The target is an archaeal protein of the Trm112 family, possibly a single domain of it.

Target sequence: MKYRLMDLLACPMCKHFPLKLLVFSEREIDRKLSQEDKKPLCELYCTYKSAFTKDLDSLPPCEECIRHEIEEGMLYCESCNRWYPIIDEIPRMLPDKLRKEEDDIKFLEKYKDKIPKSILTNGVPFRLK

The site is mostly loop. A hydrophobic surface including Leu8, Pro12, Met13, Ile90, Pro91, Met93 and Pro95 is accompanied by charged residues such as Asp7, Glu43, Arg92 and Lys97. The starting design is a 90-residue helical minibinder.

Starting sequence: NLLLEIFLKYFLITEEEMISDKEAERIFKENFDFINEAYDDFAKDNPEWVDIFYEGYKGARLGDPFGRRVFVSTTSVMISYALDYIKEHQ

Predicted complex (target, then binder):
């Protein structure tokens, strides 16, 4: 998953934008901006700078940003406390009725030292006890 | 299948942003029949999500930033469903 995808992702359940990003692992790739790429690349929200594009004083480092691929991580909605794992470079944004508790608990246990306690204990639909 | 045609058309636009080009190509080539089955299964049991997807698509075509986010986010839902479907049927 690229950082710039966060500019396009809202919570599938409550539609809140932007989502918060936690990165657990990433790899570097040889990717370059084209002449046709807008600056900044993101329309509304720069996750790399954690700011809306309208509030940026200078161009963010999009040349560096696009050189990363997020392997494992978490998307978090501050509005409804829902979280979504990033697994094998893919955001797994399933609605509640399609979530599998066993898989979700296993993911939270795997990364519990990297996940804020508030998410571990209040996360939706599934959480650690 | 109009839903699948819209998905495939707009998947190419967002593919680089969601998954790597090589991984996307591999998944589609290896699992095309299962991907079609998964979307038919999804549409049968989750008609409310199909409606949300279609509203997002309409907004995205008109250049509405909210519609674009709904479209991309619902596309992620459907991809996530398809990946689970493939895993369960292999």

Its helix 4 lies across the site, helix 1 meets the target's N-terminus, and the junction of helices 2 and 3 faces target Lys97. All structures and binding outcomes here are computed predictions, not measurements. Each candidate is built on the best design so far, the reference, and compared with it.

## Candidate 1

Changing both Arg69 and Ser73 to Tyr in helix 4 gives a far poorer predicted binder. Arg69 forms salt bridges with target Asp7 and Glu43, and Ser73 hydrogen-bonds to the target backbone at Ala10. The candidate cannot be placed reliably, but lost charge pairing and added bulk are plausible causes.

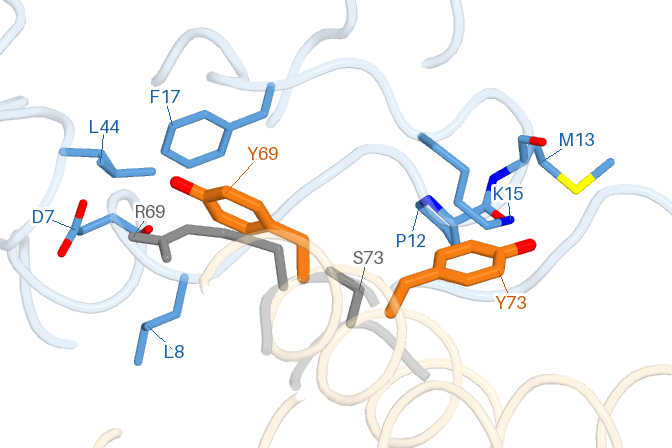
Arg69 and Ser73 to Tyr, overlaid on the reference pose, with old side chains gray, new ones orange, and target Asp7, Leu8, Pro12 and Phe17 among those in blue. Here and below, any dashes link polar atoms that lie close in one sampled model; only those that persist from model to model count as bonds in the text.

## Candidate 2

With Glu17 to Met in helix 1 and Ser80 to Val in helix 4, predicted affinity is lower. Methionine gives up a salt bridge to target Arg4 and touches Pro91 instead, while valine cannot keep serine's hydrogen bonds to the target backbone at Pro91 and Met93. The binder also shifts, and neither substitution can be blamed separately.

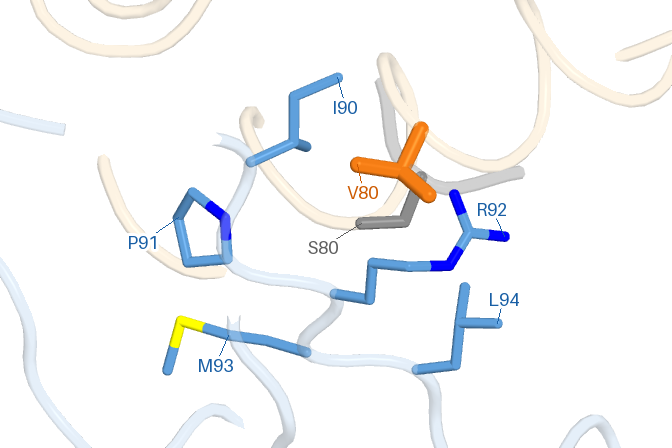
Ser80 to Val beside target Ile90 through Leu94.

## Candidate 3

Asn36 to Lys in helix 2 gives a large predicted gain and becomes the reference. Neither side chain holds a steady contact with the target. Elsewhere, binder Glu17 and Met18 gain main-chain hydrogen bonds to target Lys2 and Met1. The effect appears indirect, and the contacts do not show how it arises.

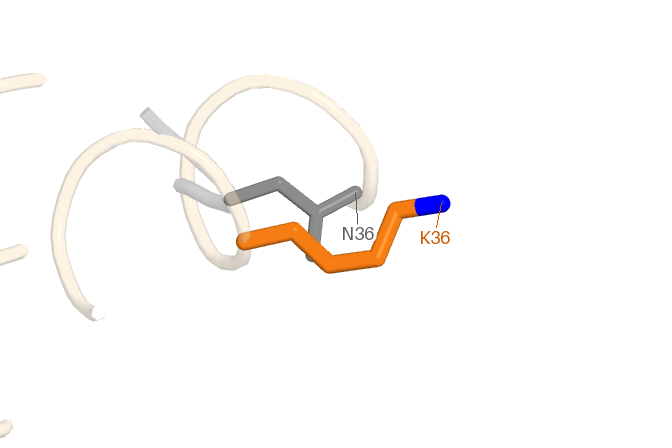
Asn36 to Lys, with no target residue near enough to draw.

## Candidate 4

Ser80 to Val with Asp84 to Asn, a turn apart on helix 4, makes the modelled interaction much weaker. Serine's hydrogen bonds go, as does the salt bridge from position 84 to target Arg92. Removing both polar attachments to this target loop may be too costly.

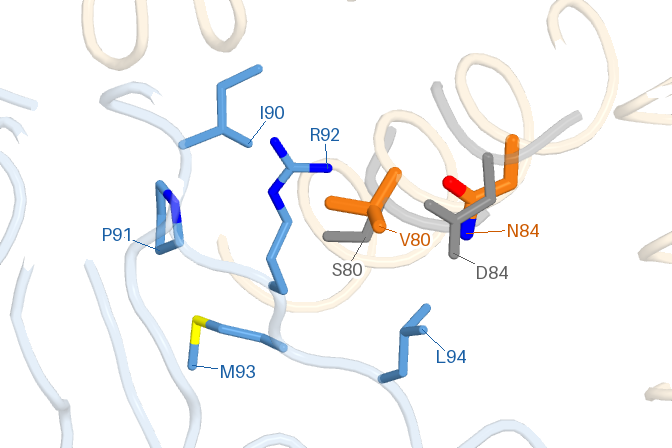
Ser80 to Val and Asp84 to Asn beside target Ile90 through Leu94.

## Candidate 5

Asn46 to Gln, in the loop after helix 2, and Tyr81 to Val in helix 4 bring a large predicted loss. In the reference, Asn46 hydrogen-bonds to target Lys97 and Tyr81 rests against neighbouring Leu98. Valine may be too short to replace the ring, though there is no dependable pose to check.

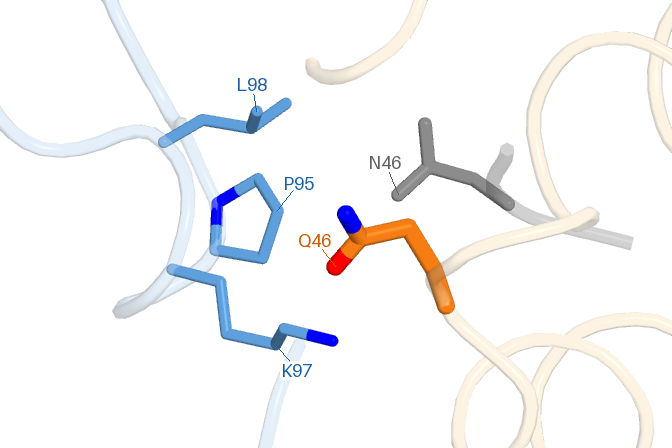
Asn46 to Gln near target Pro95, Lys97 and Leu98.

## Candidate 6

Ser73 to Lys and Ser80 to Met are expected to hurt greatly. Both helix 4 serines hydrogen-bond to the target backbone, suggesting an approach too close for long side chains. The candidate's placement is too uncertain to confirm this.

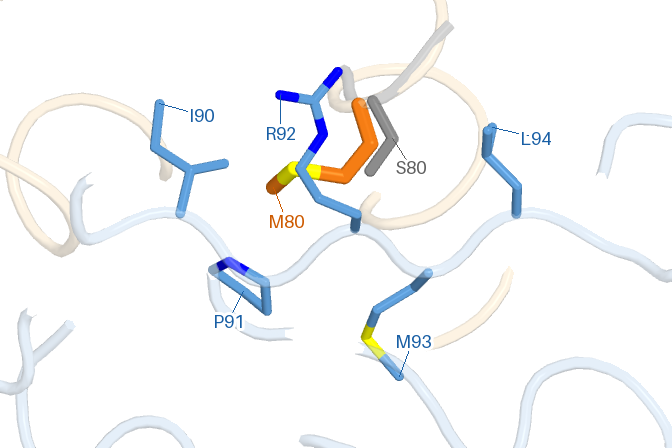
Ser80 to Met, overlaid on the reference pose, with target Ile90 through Leu94.

## Candidate 7

Ile19 to Asn, in the loop after helix 1, leaves predicted affinity about the same, and the reference stays. Isoleucine packs against target Glu89 and Ile90, whereas asparagine only grazes the surface, so that packing seems dispensable.

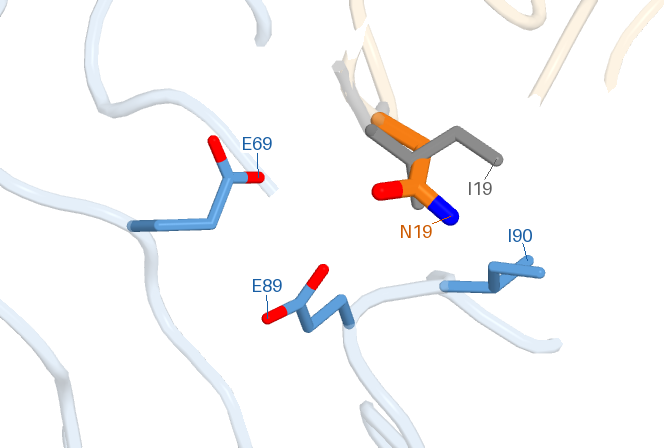
Ile19 to Asn near target Glu69, Glu89 and Ile90.

## Candidate 8

Glu48 to Asp in helix 3, together with Tyr81 to Phe, makes a much poorer predicted binder. The shorter acid loses the salt bridge to target Lys97, while phenylalanine still lies against target Leu98. This points to the acid's reach, although the missing tyrosine hydroxyl could also matter.

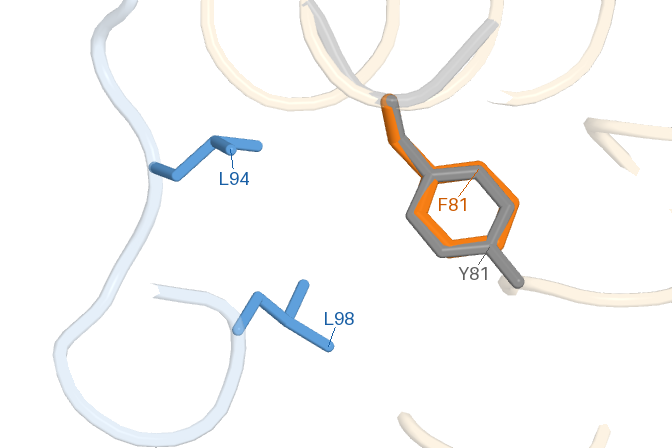
Tyr81 to Phe beside target Leu94 and Leu98.

## Candidate 9

Predicted affinity is far lower with Asn46 to Glu and Tyr81 to Arg. Arginine keeps contact with target Leu98, but binder positions 45 and 46 both lose their hydrogen bonds to target Lys97. An extra negative charge nearby apparently does not compensate.

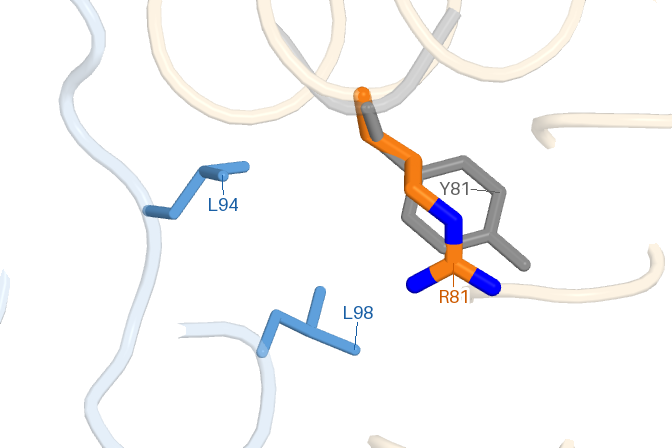
Tyr81 to Arg beside target Leu94 and Leu98.

## Candidate 10

Val70 to Ile and Ser76 to Val, both in helix 4, strengthen the modelled interaction and are carried forward. Ile70 packs against target Lys15, which valine only brushed, and Val76 adds target Pro91 to the existing Met93 contact. Slightly larger nonpolar side chains probably fill the interface better, though their shares cannot be separated.

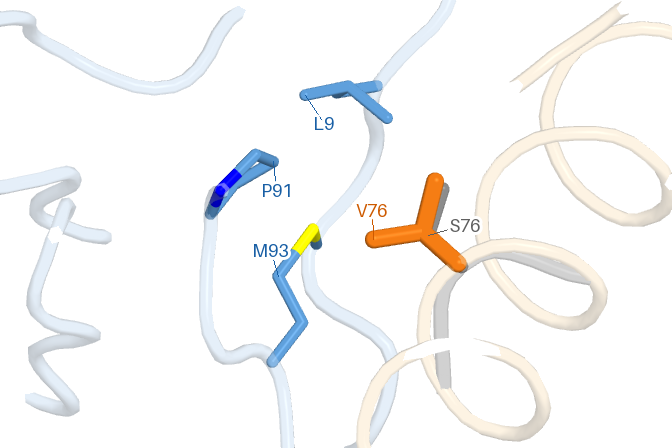
Ser76 to Val among target Leu9, Pro91 and Met93.

## Candidate 11

Ile52 to Asp in helix 3 and Glu88 to Tyr in helix 4 give a predicted loss. Asp52 gains a salt bridge to target Lys15, but Tyr88 gives up one to target Lys100. Binder Trp49 also loses its packing against target Pro12, Met13 and Pro95, which may tip the balance.

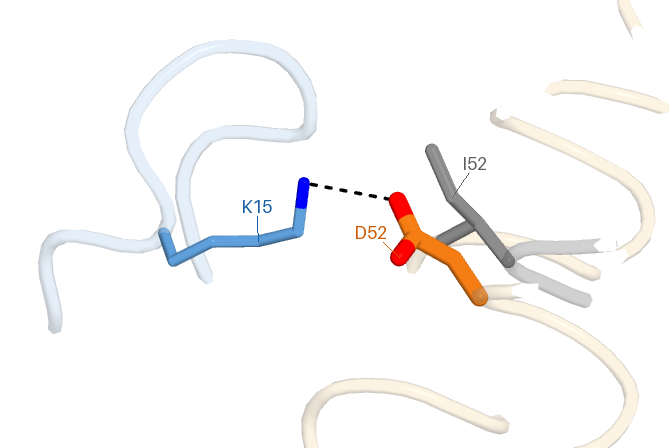
Ile52 to Asp beside target Lys15.

## Candidate 12

Combining Val76 to Phe with Glu88 to Asp yields a poorer predicted binder. The ring additionally reaches target Leu5 and Ile90, and Asp88 still pairs with target Lys100. However, binder Asp84 loses its bridge to target Arg92, perhaps because the bulky ring disturbs the fit along that loop.

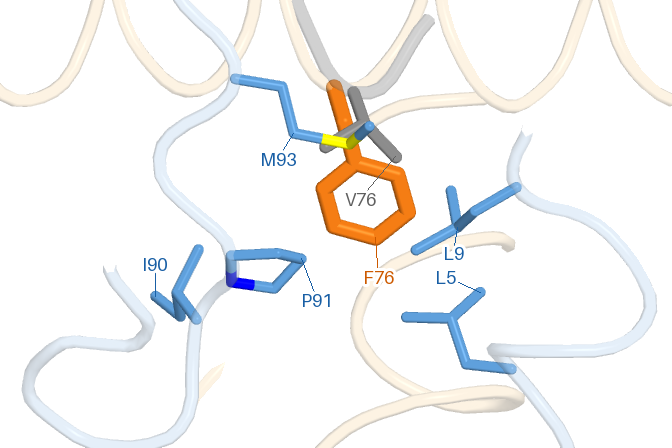
Val76 to Phe among target Leu5, Leu9, Ile90, Pro91 and Met93.

## Candidate 13

With Ile19 to Lys and Asp84 to Ile, the modelled interaction gets much weaker. Lys19 leaves target Ile90, Ile84 trades the bridge to target Arg92 for contact with Leu94, and the binder moves. Since position 19 tolerates asparagine, the lost bridge is the likelier cause, though lysine's charge may contribute.

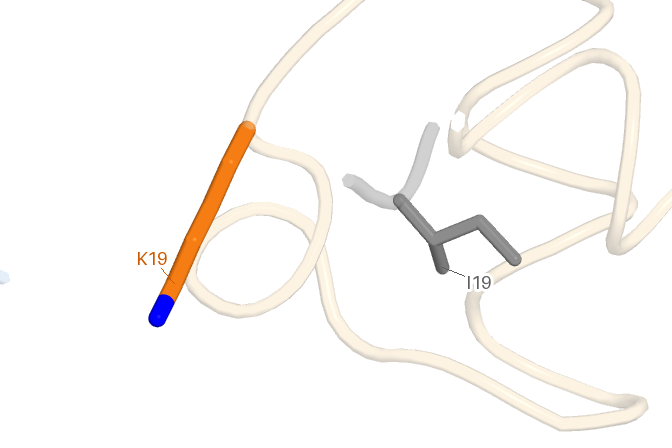
Ile19 to Lys, with the old binder overlaid on the new pose and no target residue near enough to draw.

## Candidate 14

Trp49 to Leu in helix 3 lowers predicted affinity. The indole spans target Pro12, Met13 and Pro95, whereas leucine reaches only Pro95. Contacts elsewhere rearrange too, but the simplest reading is that this patch needs a broad side chain.

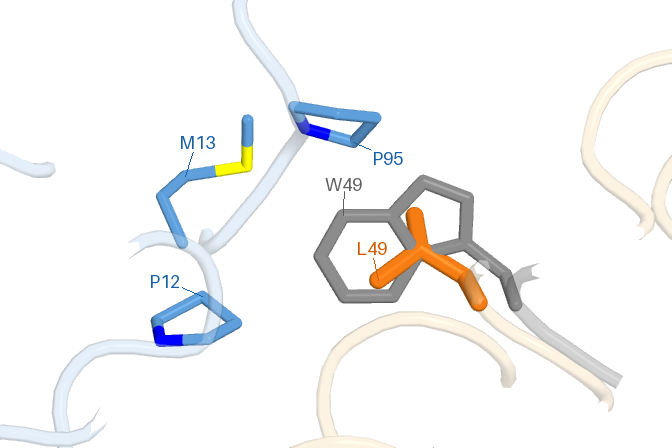
Trp49 to Leu beside target Pro12, Met13 and Pro95.

## Candidate 15

Glu15 to Leu in helix 1 with Ser80 to Val gives a better predicted binder, which becomes the reference. Glu15 has no steady partner, and Leu15 only skims target Ile90. Val80 again loses serine's hydrogen bonds while staying against target Arg92 and Leu94, and binder Asn46 gains packing against target Lys97.

These contacts do not readily explain the result. Because Val80 also appears in candidates 2 and 4, their predicted losses may owe more to the accompanying substitutions, or to the different backgrounds.

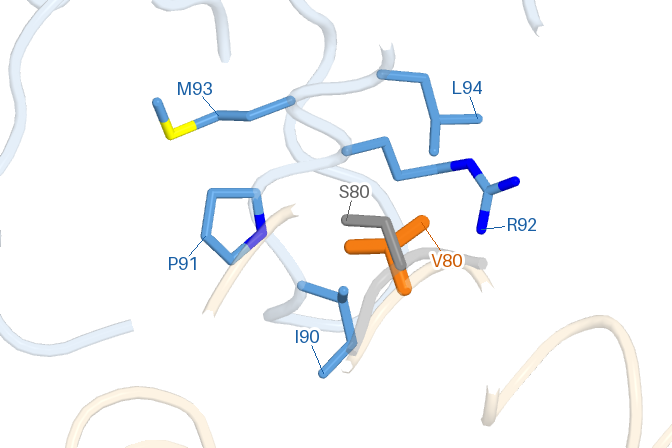
Ser80 to Val beside target Ile90 through Leu94.

## Candidate 16

Ile19 to Val with Arg68 to Ala in helix 4 is predicted to be about neutral and is not kept. Position 19 makes only glancing contacts either way. Alanine loses arginine's salt bridge to target Glu43 and its contact with Leu8, perhaps cheaply because binder Arg69 engages both.

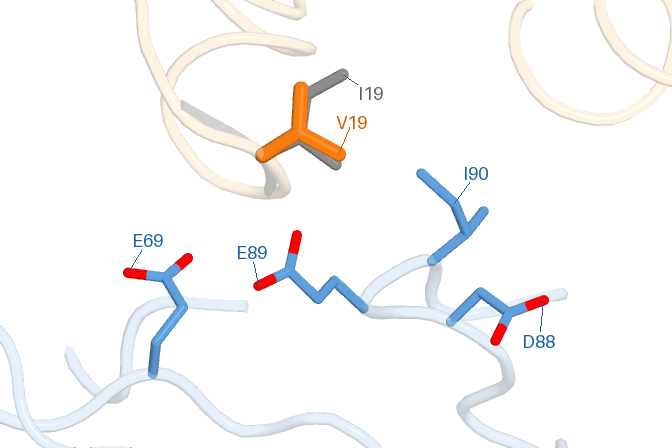
Ile19 to Val near target Glu69, Asp88, Glu89 and Ile90.

## Candidate 17

Glu16 to Ala in helix 1 and Leu83 to Pro in helix 4 produce a large predicted loss. Their respective contacts with target Lys2 and Ile90 disappear, and binder Glu17 lets go of target Lys2, Arg4 and Leu5. Proline may also distort the main binding helix.

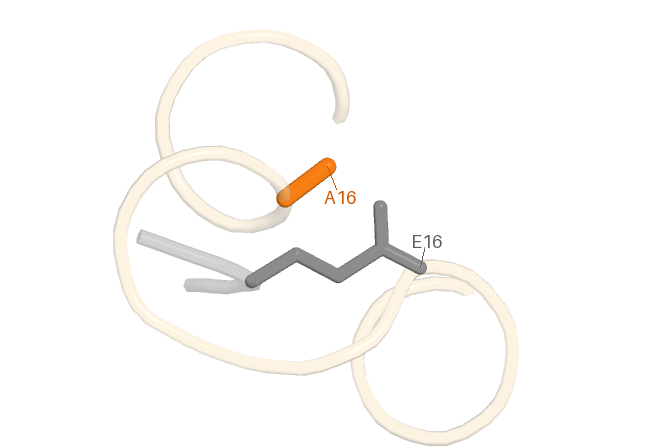
Glu16 to Ala, with no target residue near enough to draw.

## The resulting design

Candidate 15 is the best overall and a far better predicted binder than the start, with a confidently modelled interface. It carries Glu15 to Leu, Asn36 to Lys, Val70 to Ile, Ser76 to Val and Ser80 to Val.

Final sequence: NLLLEIFLKYFLITLEEMISDKEAERIFKENFDFIKEAYDDFAKDNPEWVDIFYEGYKGARLGDPFGRRIFVSTTVVMIVYALDYIKEHQ

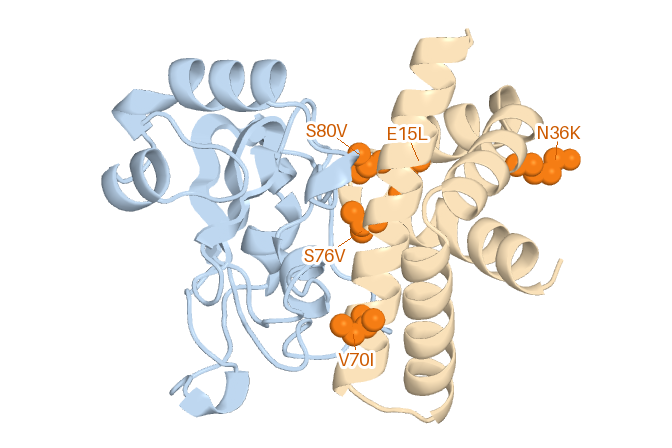
The final complex, with the target pale blue, the binder pale orange and side chains that differ from the start as orange spheres.

## What the target wants

The predictions favor a closely fitted helix 4, with moderate nonpolar side chains at binder positions 70 and 76, serine at 73, a compact serine or valine at 80, and Tyr81 against target Leu98. Alongside it, the broad ring of Trp49 covers target Pro12, Met13 and Pro95.

Around this core they favor keeping the polar pairs: Arg69 with target Asp7 and Glu43, Asp84 with target Arg92, Asn46 and Glu48 with target Lys97, and Glu17 with target Arg4, next to helix 1's main-chain bonds. Most of this evidence comes from paired substitutions, so individual roles remain inferred. Binder Lys36 is favored without a steady contact, while positions 19 and 68 look tolerant.

The predictions argue against long or bulky side chains at 73, 76 and 80, a smaller one at 49, shortening the acid at 48, removing the charge at 69 or 84, and proline within helix 4.